Scientist: The target is an HTH LytTR-type domain-containing protein from Betaproteobacteria.

Target sequence: MESAIGWEAAHRGPESTSKRRRLALKSGSRTFLVDVEQVDWVEAAGNYLVFHAGRERYTVRLTMREMEPRLAAANIVRIHKSTFVNLDRVKSIEPIHAGDHLVTLQDGTELVMSRTYRPRVNAALFLDDSPR

Starting binder: SDEEFVKMLKNPAYARRFSANQLQAVLYRLMRGEPSGLSDEQESAIKTVLQERAKQGASAEEIIREVEAASSLSDEQKEAGLRLVRKYLQ

A model of the two together, with the target as the first chain:
């Protein structure tokens, strides 16, 4: 007989797994299990990543490179050496200087997308949705 | 609108951390016209962002390096942004 943990993990459906993926993130001395779909955007700050989820701020001691694959299933994409954004929160993207773009989120937050990251953002938007 | 954007930046209910990326976006957006022609309200919004960055631990030297390295800003925008960093953080 399989352990309950192993059995449940093996039989979890793709929709349940992708929509309910959680990250263990810190706020103060506490660790929270945060649903990745609640995250609006992420910034690098020193040795930590800061996750913005509504008015909540969470941290983890991981690099952008280490975190990127953990965010792939949640439509959260790297737009800058120091920034991930949840594409479901993007209101608009406009070109600016030197091939960079200005990304505006639904809450009015504005972020720079570096030209280096533009192809992967375009691929994610193209695959998920018709242009609108 | 730029007026709504300025209001958002100065709104204390949005007591938010301002990242290096956000600073570049703010400088670009408010200086895309005449970088030396900021209104008092626009300059005050930039002051707020700079001071919040400093409260979160960024030194003026770090902010200067970030602005100098920003590919998203023209040379004129960088010069104007650096004048504001020196004015409000030094």
């Amino acid at each position: 007989m399989e352990s309950a943990i192993g059995w449940e993990a093996a039989h979890r459906g793709p929709e349940s797994t992708s929509k309910r993926r959680r990250l263990a993130l810190k706020s103060g001395s506490r660790t929270f299990l945060v649903d990745v779909e609640q995250v609006d955007w992420v910034e690098a700050a020193g040795n930590y990543l800061v996750f913005h989820a509504g008015r909540e701020r969470y941290t983890v001691r991981l690099t952008m490179r280490e975190m990127e694959p953990r965010l792939a299933a949640a439509n959260i994409v790297r737009i800058h050496k120091s920034t991930f954004v949840n594409l479901d929160r993007v209101k608009s993207i406009e070109p600016i200087h030197a091939g960079d773009h200005l990304v505006t989120l639904q809450d009015g937050t504005e972020l720079v997308m570096s030209r280096t990251y533009r192809p992967r953002v375009n691929a994610a938007l193209f695959l998920d949705d018709s242009p609108r | 609108s730029d007026e709504e954007f300025v209001k958002m930046l100065k709104n204390p209910a949005y007591a938010r951390r301002f990242s290096a990326n956000q600073l570049q976006a703010v400088l670009y957006r408010l200086m895309r016209g005449e970088p030396s022609g900021l209104s008092d309200e626009q300059e005050s919004a930039i002051k707020t962002v700079l001071q919040e960055r400093a409260k979160q631990g960024a030194s003026a030297e770090e902010i200067i390096r970030e602005v100098e390295a920003a590919s998203s800003l023209s040379d004129e925008q960088k010069e104007a942004g650096l004048r504001l960093v020196r004015k409000y953080l030094q």

Colleague: All structures and binding effects here are computed estimates, untested by experiment.

Scientist: How do binder edits R16->K, S19->L and R32->E affect affinity? R16 has no steady contact, S19 rests against target W41 and E43, and R32 forms a salt bridge with target E94.

Colleague: Predicted affinity drops sharply, and no reliable pose emerges. E32 would face another negative charge, a plausible but unisolated cause.

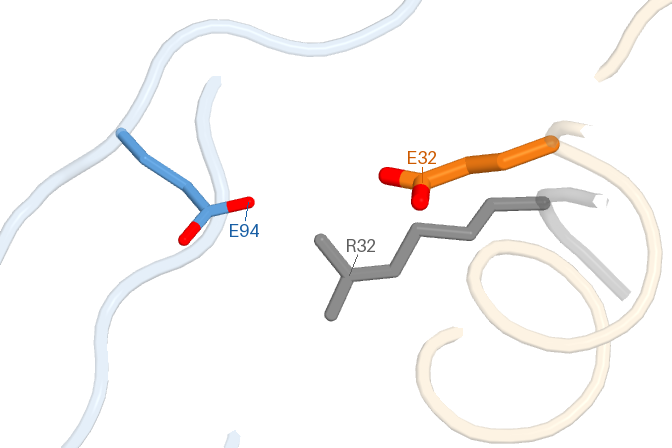
R32->E overlaid on the baseline pose near E94, with old side chains gray, new ones orange and target residues blue. Dashes in these pictures mark polar contacts in a single prediction; a bond that most other predictions lack is treated as absent in the text.

Scientist: Would R16->A, N21->D, R32->L and S74->N be an upgrade? N21, on binder helix 3, touches target H80, L111 and V112, hydrogen-bonding to T83 and the V112 backbone. S74 grazes target H97.

Colleague: No, a large predicted downgrade, with no settled pose. Aspartate lacks asparagine's donor group, and leucine cannot form a salt bridge; either could matter.

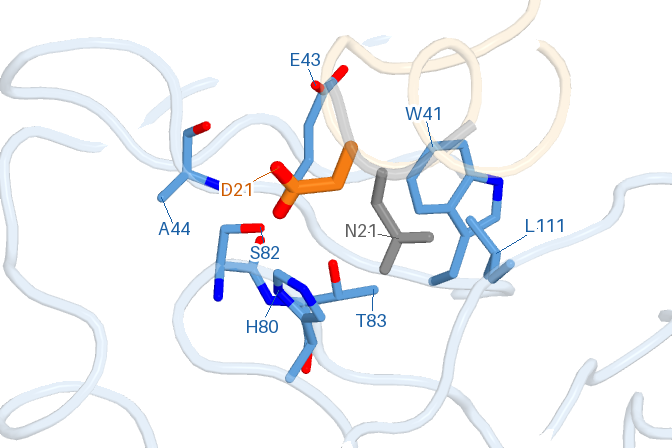
N21->D overlaid on the baseline pose near target H80, T83 and L111.

Scientist: Are R16->Q, A25->L and Y28->R likely to hurt? On helix 3, A25 sits against target E110 and L111, and Y28 against I96 and L102.

Colleague: Yes, badly: the model finds no convincing placement. Leucine may crowd a tight spot, while arginine brings charge to a hydrophobic patch.

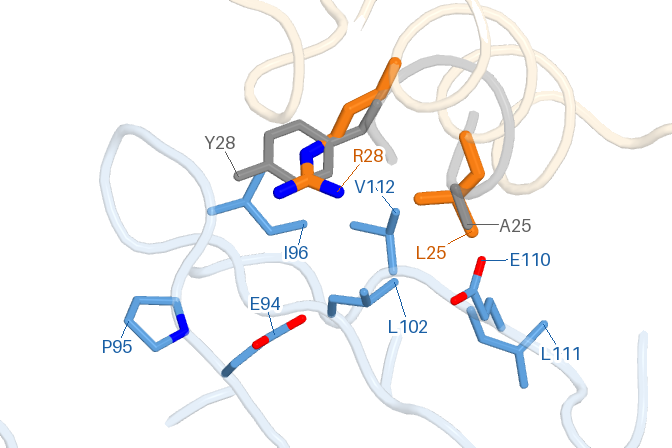
A25->L and Y28->R near target I96, L102, E110 and L111.

Scientist: What does Y28->W do, at that same I96 and L102 patch?

Colleague: Improvement, as predicted, so this becomes the baseline. Tryptophan keeps both partners, and its larger ring probably covers their nonpolar surface better.

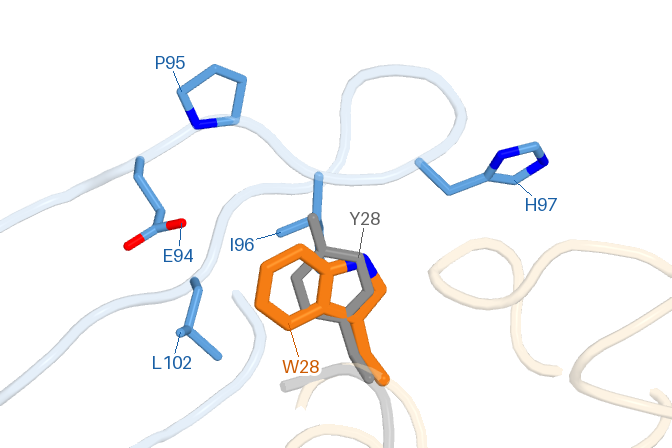
Y28->W beside target I96 and L102.

Scientist: Evaluate M8->R, S19->N and Q77->A. M8 brushes target G108, loop residue S19 lies against W41 and E43, and Q77 has no steady partner.

Colleague: Predicted affinity is about unchanged, so the baseline stays. N19 hydrogen-bonds to target E43, while R8 and A77 make no lasting contact. Binder R17 loses its salt bridge to E43, and binder F5 and R29 stop packing against E110, perhaps offsetting the new bond.

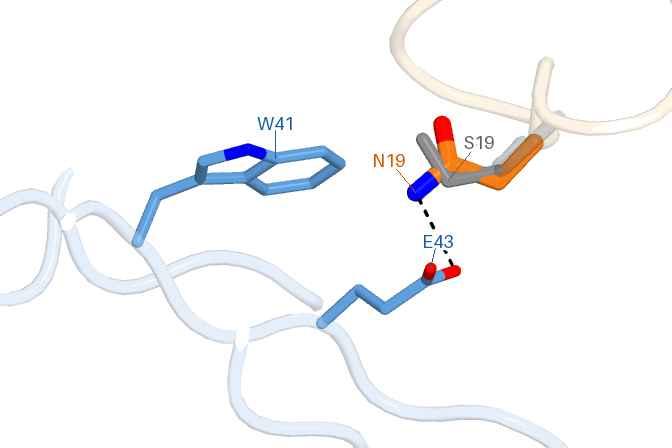
S19->N beside target W41 and E43.

Scientist: Suppose we swap in F5->M, R17->L, Q22->E and S72->E. F5 touches target E110, R17 pairs with E43 beside R57, and Q22 contacts W41. S72 nestles against D100 and V112, with a backbone hydrogen bond to D100. An upgrade?

Colleague: No, a steep predicted downgrade, without a dependable pose. Removing a positive charge and adding two negative ones probably suits this acidic surface poorly.

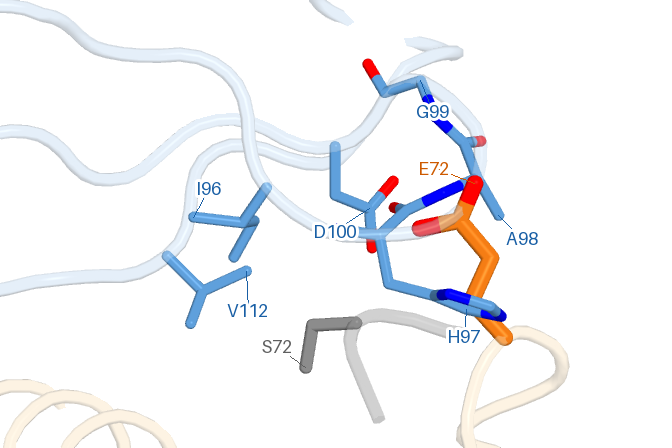
S72->E overlaid on the baseline pose near target D100 and V112.

Scientist: Would S19->N, Q24->R and R29->A hurt? Q24 skims target H80 and V112, and R29 forms a salt bridge with E110.

Colleague: Yes, the prediction is far worse, and the pose is unresolved. N19 is tolerated in an earlier variant, so suspicion falls on the lost salt bridge or the bulky R24.

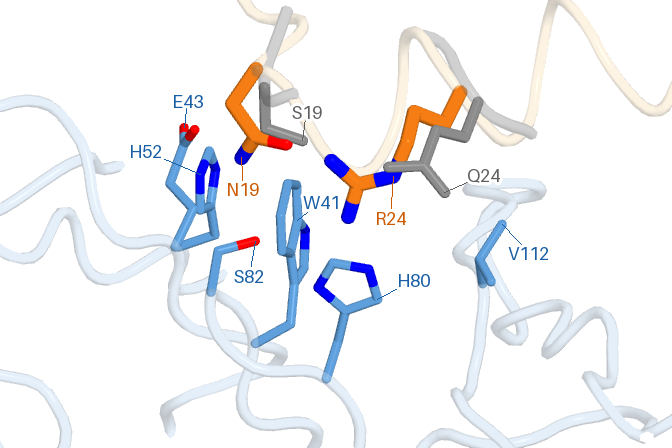
S19->N and Q24->R overlaid on the baseline pose near target E43, H80 and V112.

Scientist: A verdict on S19->N, Q24->M and Q56->R? Q56, on helix 4, has no steady target contact.

Colleague: Improvement, by prediction, and all three enter the baseline. N19 hydrogen-bonds to target E43, M24 only grazes V112, and R56 finds no partner. The binder-to-target links F5–E110, R17–E43 and N21–T83 disappear, so the contacts don't readily explain the gain.

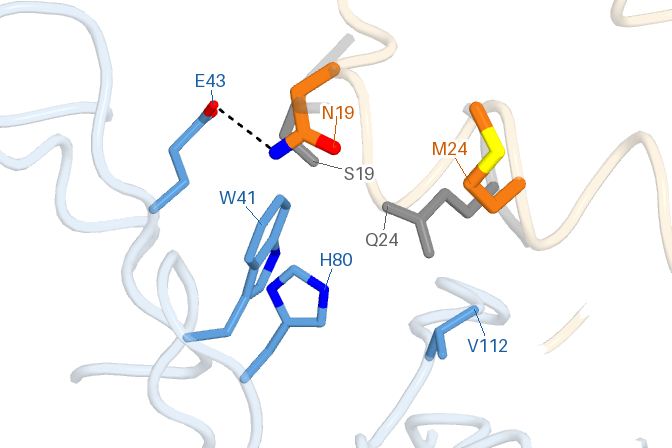
S19->N and Q24->M near target W41, E43, H80 and V112.

Scientist: What happens to affinity with R17->F, N19->Q, Q22->R and L73->F? R17 now lies against target R57, N19 bonds to E43, Q22 touches W41 and L111, and L73 brushes H97.

Colleague: Predicted affinity falls greatly, leaving no trustworthy pose. The longer Q19 might misplace its amide, or R22 might fit poorly against those nonpolar partners.

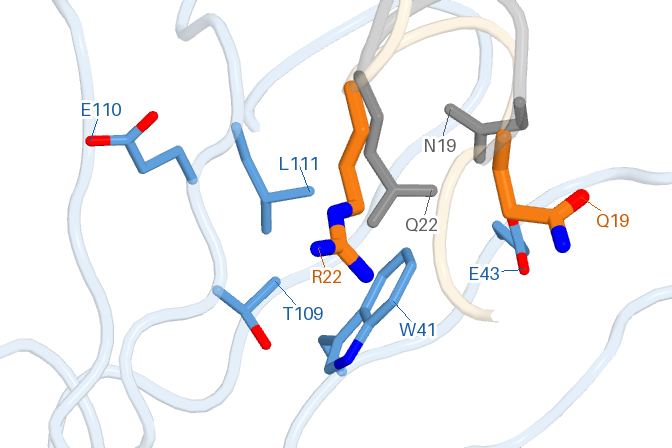
Q22->R and N19->Q near target W41, E43 and L111.

Scientist: Is Q77->A alone an upgrade? That helix 6 glutamine has no steady target contact.

Colleague: No, more of a wash in the prediction, and it isn't kept. Alanine likewise stays clear of the target.

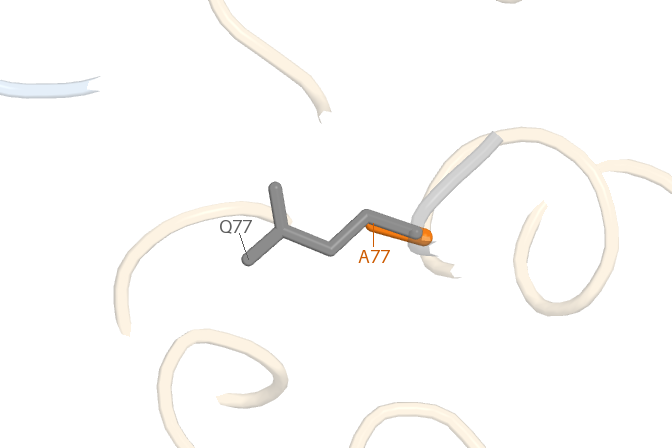
Q77->A, with no target residue close enough to draw.

Scientist: Is K7->E likely to hurt? K7, on helix 1, has no steady partner either.

Colleague: Yes, it is predicted to hurt greatly. E7 makes no lasting contact, yet binder W28 loses its packing with target L102. The effect seems indirect, and the contacts don't reveal its cause.

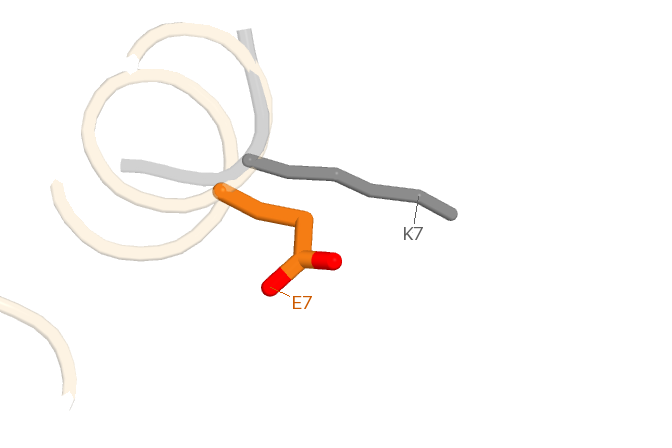
K7->E, with the old binder overlaid on the new pose and no target residue nearby.

Scientist: Sum up R17->K, N19->Q, R29->E and L73->P. The original residues meet target R57, E43, E110 and H97, respectively.

Colleague: Decline, a large predicted one, with no clear pose. E29 would repel target E110, and proline could distort the binder's loop.

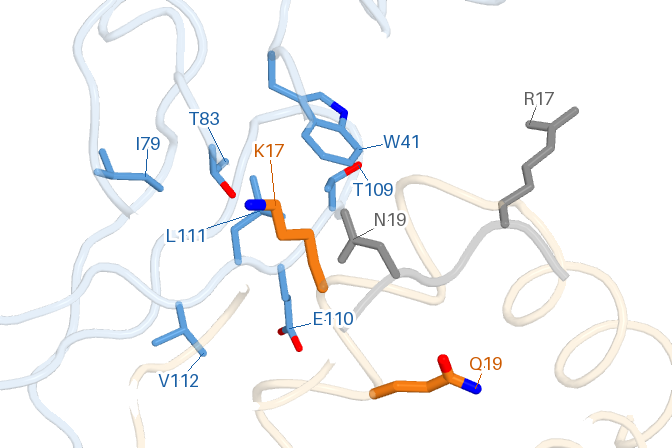
R17->K and N19->Q overlaid on the baseline pose near target W41, E110 and L111.

Scientist: Evaluate the loop edits S71->I, S72->T and S74->N. S71 and the S72 backbone hydrogen-bond to target D100, and S74 rests on H97.

Colleague: Modelled affinity decreases steeply, and the binder has no reliable placement. Isoleucine lacks serine's hydroxyl, and larger side chains may crowd this loop.

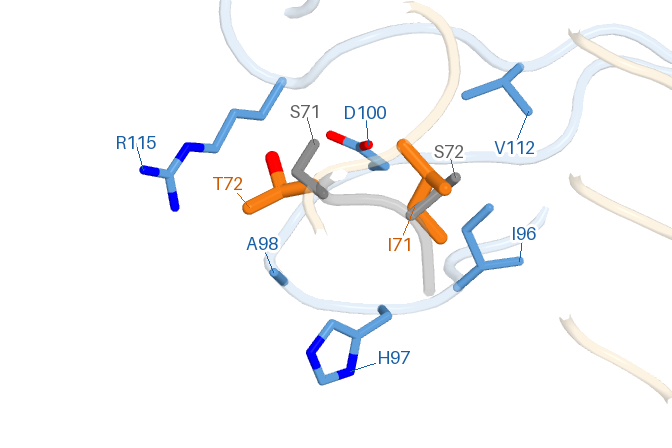
S72->T and S71->I overlaid on the baseline pose near target H97, D100 and V112.

Scientist: Would N21->S, A25->S and R29->Y be an upgrade? N21 touches target L111 and bonds to the V112 backbone, while A25 and R29 both meet E110.

Colleague: No, a major predicted downgrade, lacking a credible pose. S21 may be too short for the backbone bond, and tyrosine cannot replace arginine's charge.

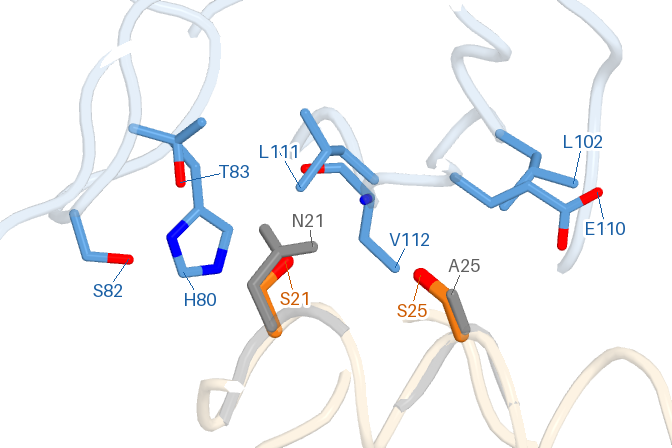
N21->S and A25->S overlaid on the baseline pose near target E110, L111 and V112.

Scientist: Do N19->D, R29->L and S74->Q harm the interaction? They replace partners of target E43, E110 and H97.

Colleague: Yes, severely in the model, which settles on no pose. D19 would put acid against acid, and L29 gives up the salt bridge.

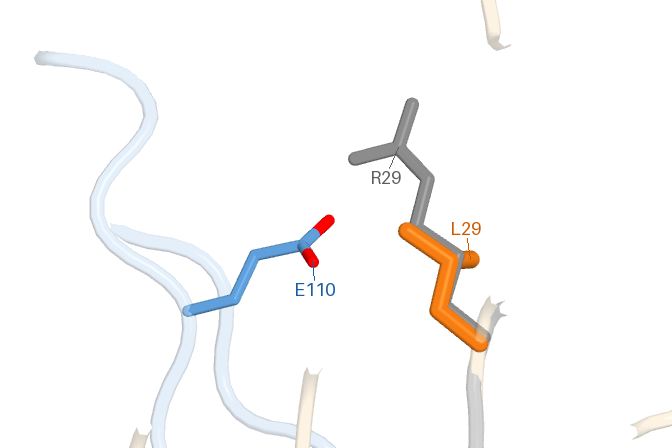
R29->L overlaid on the baseline pose beside target E110.

Scientist: A verdict on N19->Q, Q22->E and L73->Q? The old residues contact target E43, the W41 and L111 pair, and, faintly, H97.

Colleague: Decline, predicted to be large, with the pose uncertain. E22 would add charge against nonpolar residues. Every variant with Q19 fares poorly too, though that edit never appears alone.

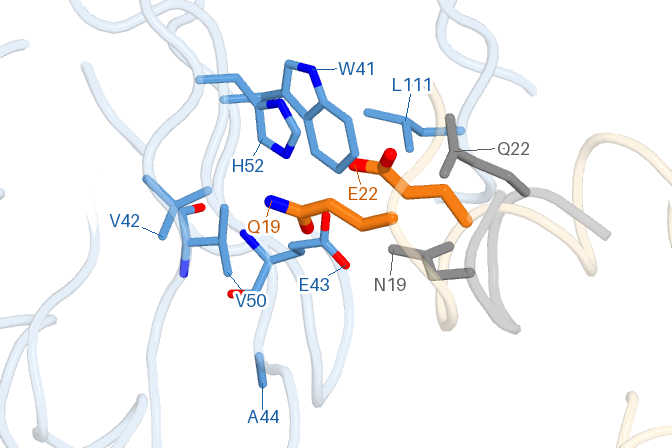
Q22->E and N19->Q overlaid on the baseline pose near target W41, E43 and L111.

Scientist: How do K7->E, M8->R, S74->A and Q77->A affect affinity? Of these, only S74 has a steady contact, with target H97.

Colleague: Predicted affinity increases, making this the baseline. A74 still rests on H97, and the others have no steady partners. Alanine may suit the histidine ring, but no edit can take sole credit. K7->E is strongly unfavorable alone, so its effect appears to depend on context.

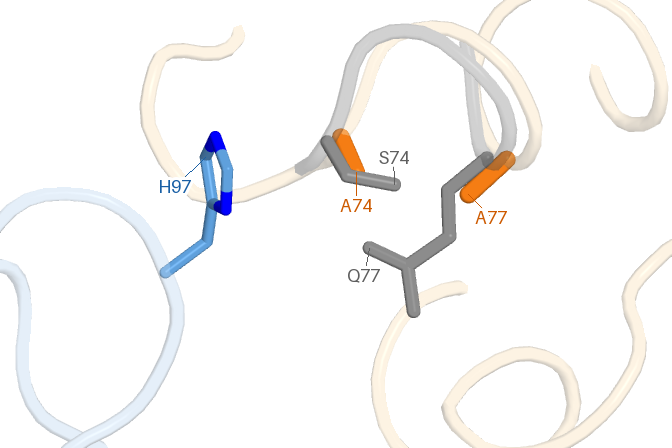
S74->A and Q77->A, with target H97.

Scientist: Which design is best overall?

Colleague: That one, with a confidently modelled interface and far better predicted binding than the start. It carries K7->E, M8->R, S19->N, Q24->M, Y28->W, Q56->R, S74->A and Q77->A.

Final binder: SDEEFVERLKNPAYARRFNANQLMAVLWRLMRGEPSGLSDEQESAIKTVLQERAKRGASAEEIIREVEAASSLADEAKEAGLRLVRKYLQ

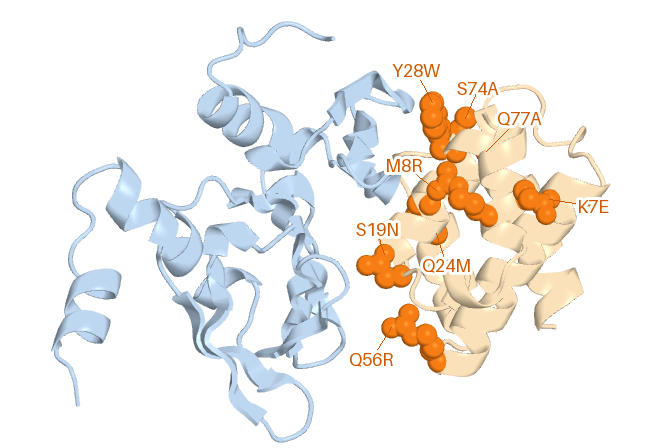
The final complex, with the target pale blue, the binder pale orange and changed side chains as orange spheres.

Scientist: What does this target want from a binder?

Colleague: The predictions favor an interface centered on binder helix 3. The clearest preference is a large aromatic, tryptophan, at 28 against target I96 and L102. Alongside it, they favor N21 bonding to the target V112 backbone, neutral Q22 against W41 and L111, and small A25 and positive R29 at E110.

In the binder's loops, they favor N19 bonding to target E43, serines at 71 and 72 for D100, and a small residue at 74 against H97.

They disfavor acids facing target E43, D100 or E110, removing binder R29, and bulk at the small positions. Those cautions come from combined edits, so individual blame is uncertain, and even positions away from the interface can shift predicted binding.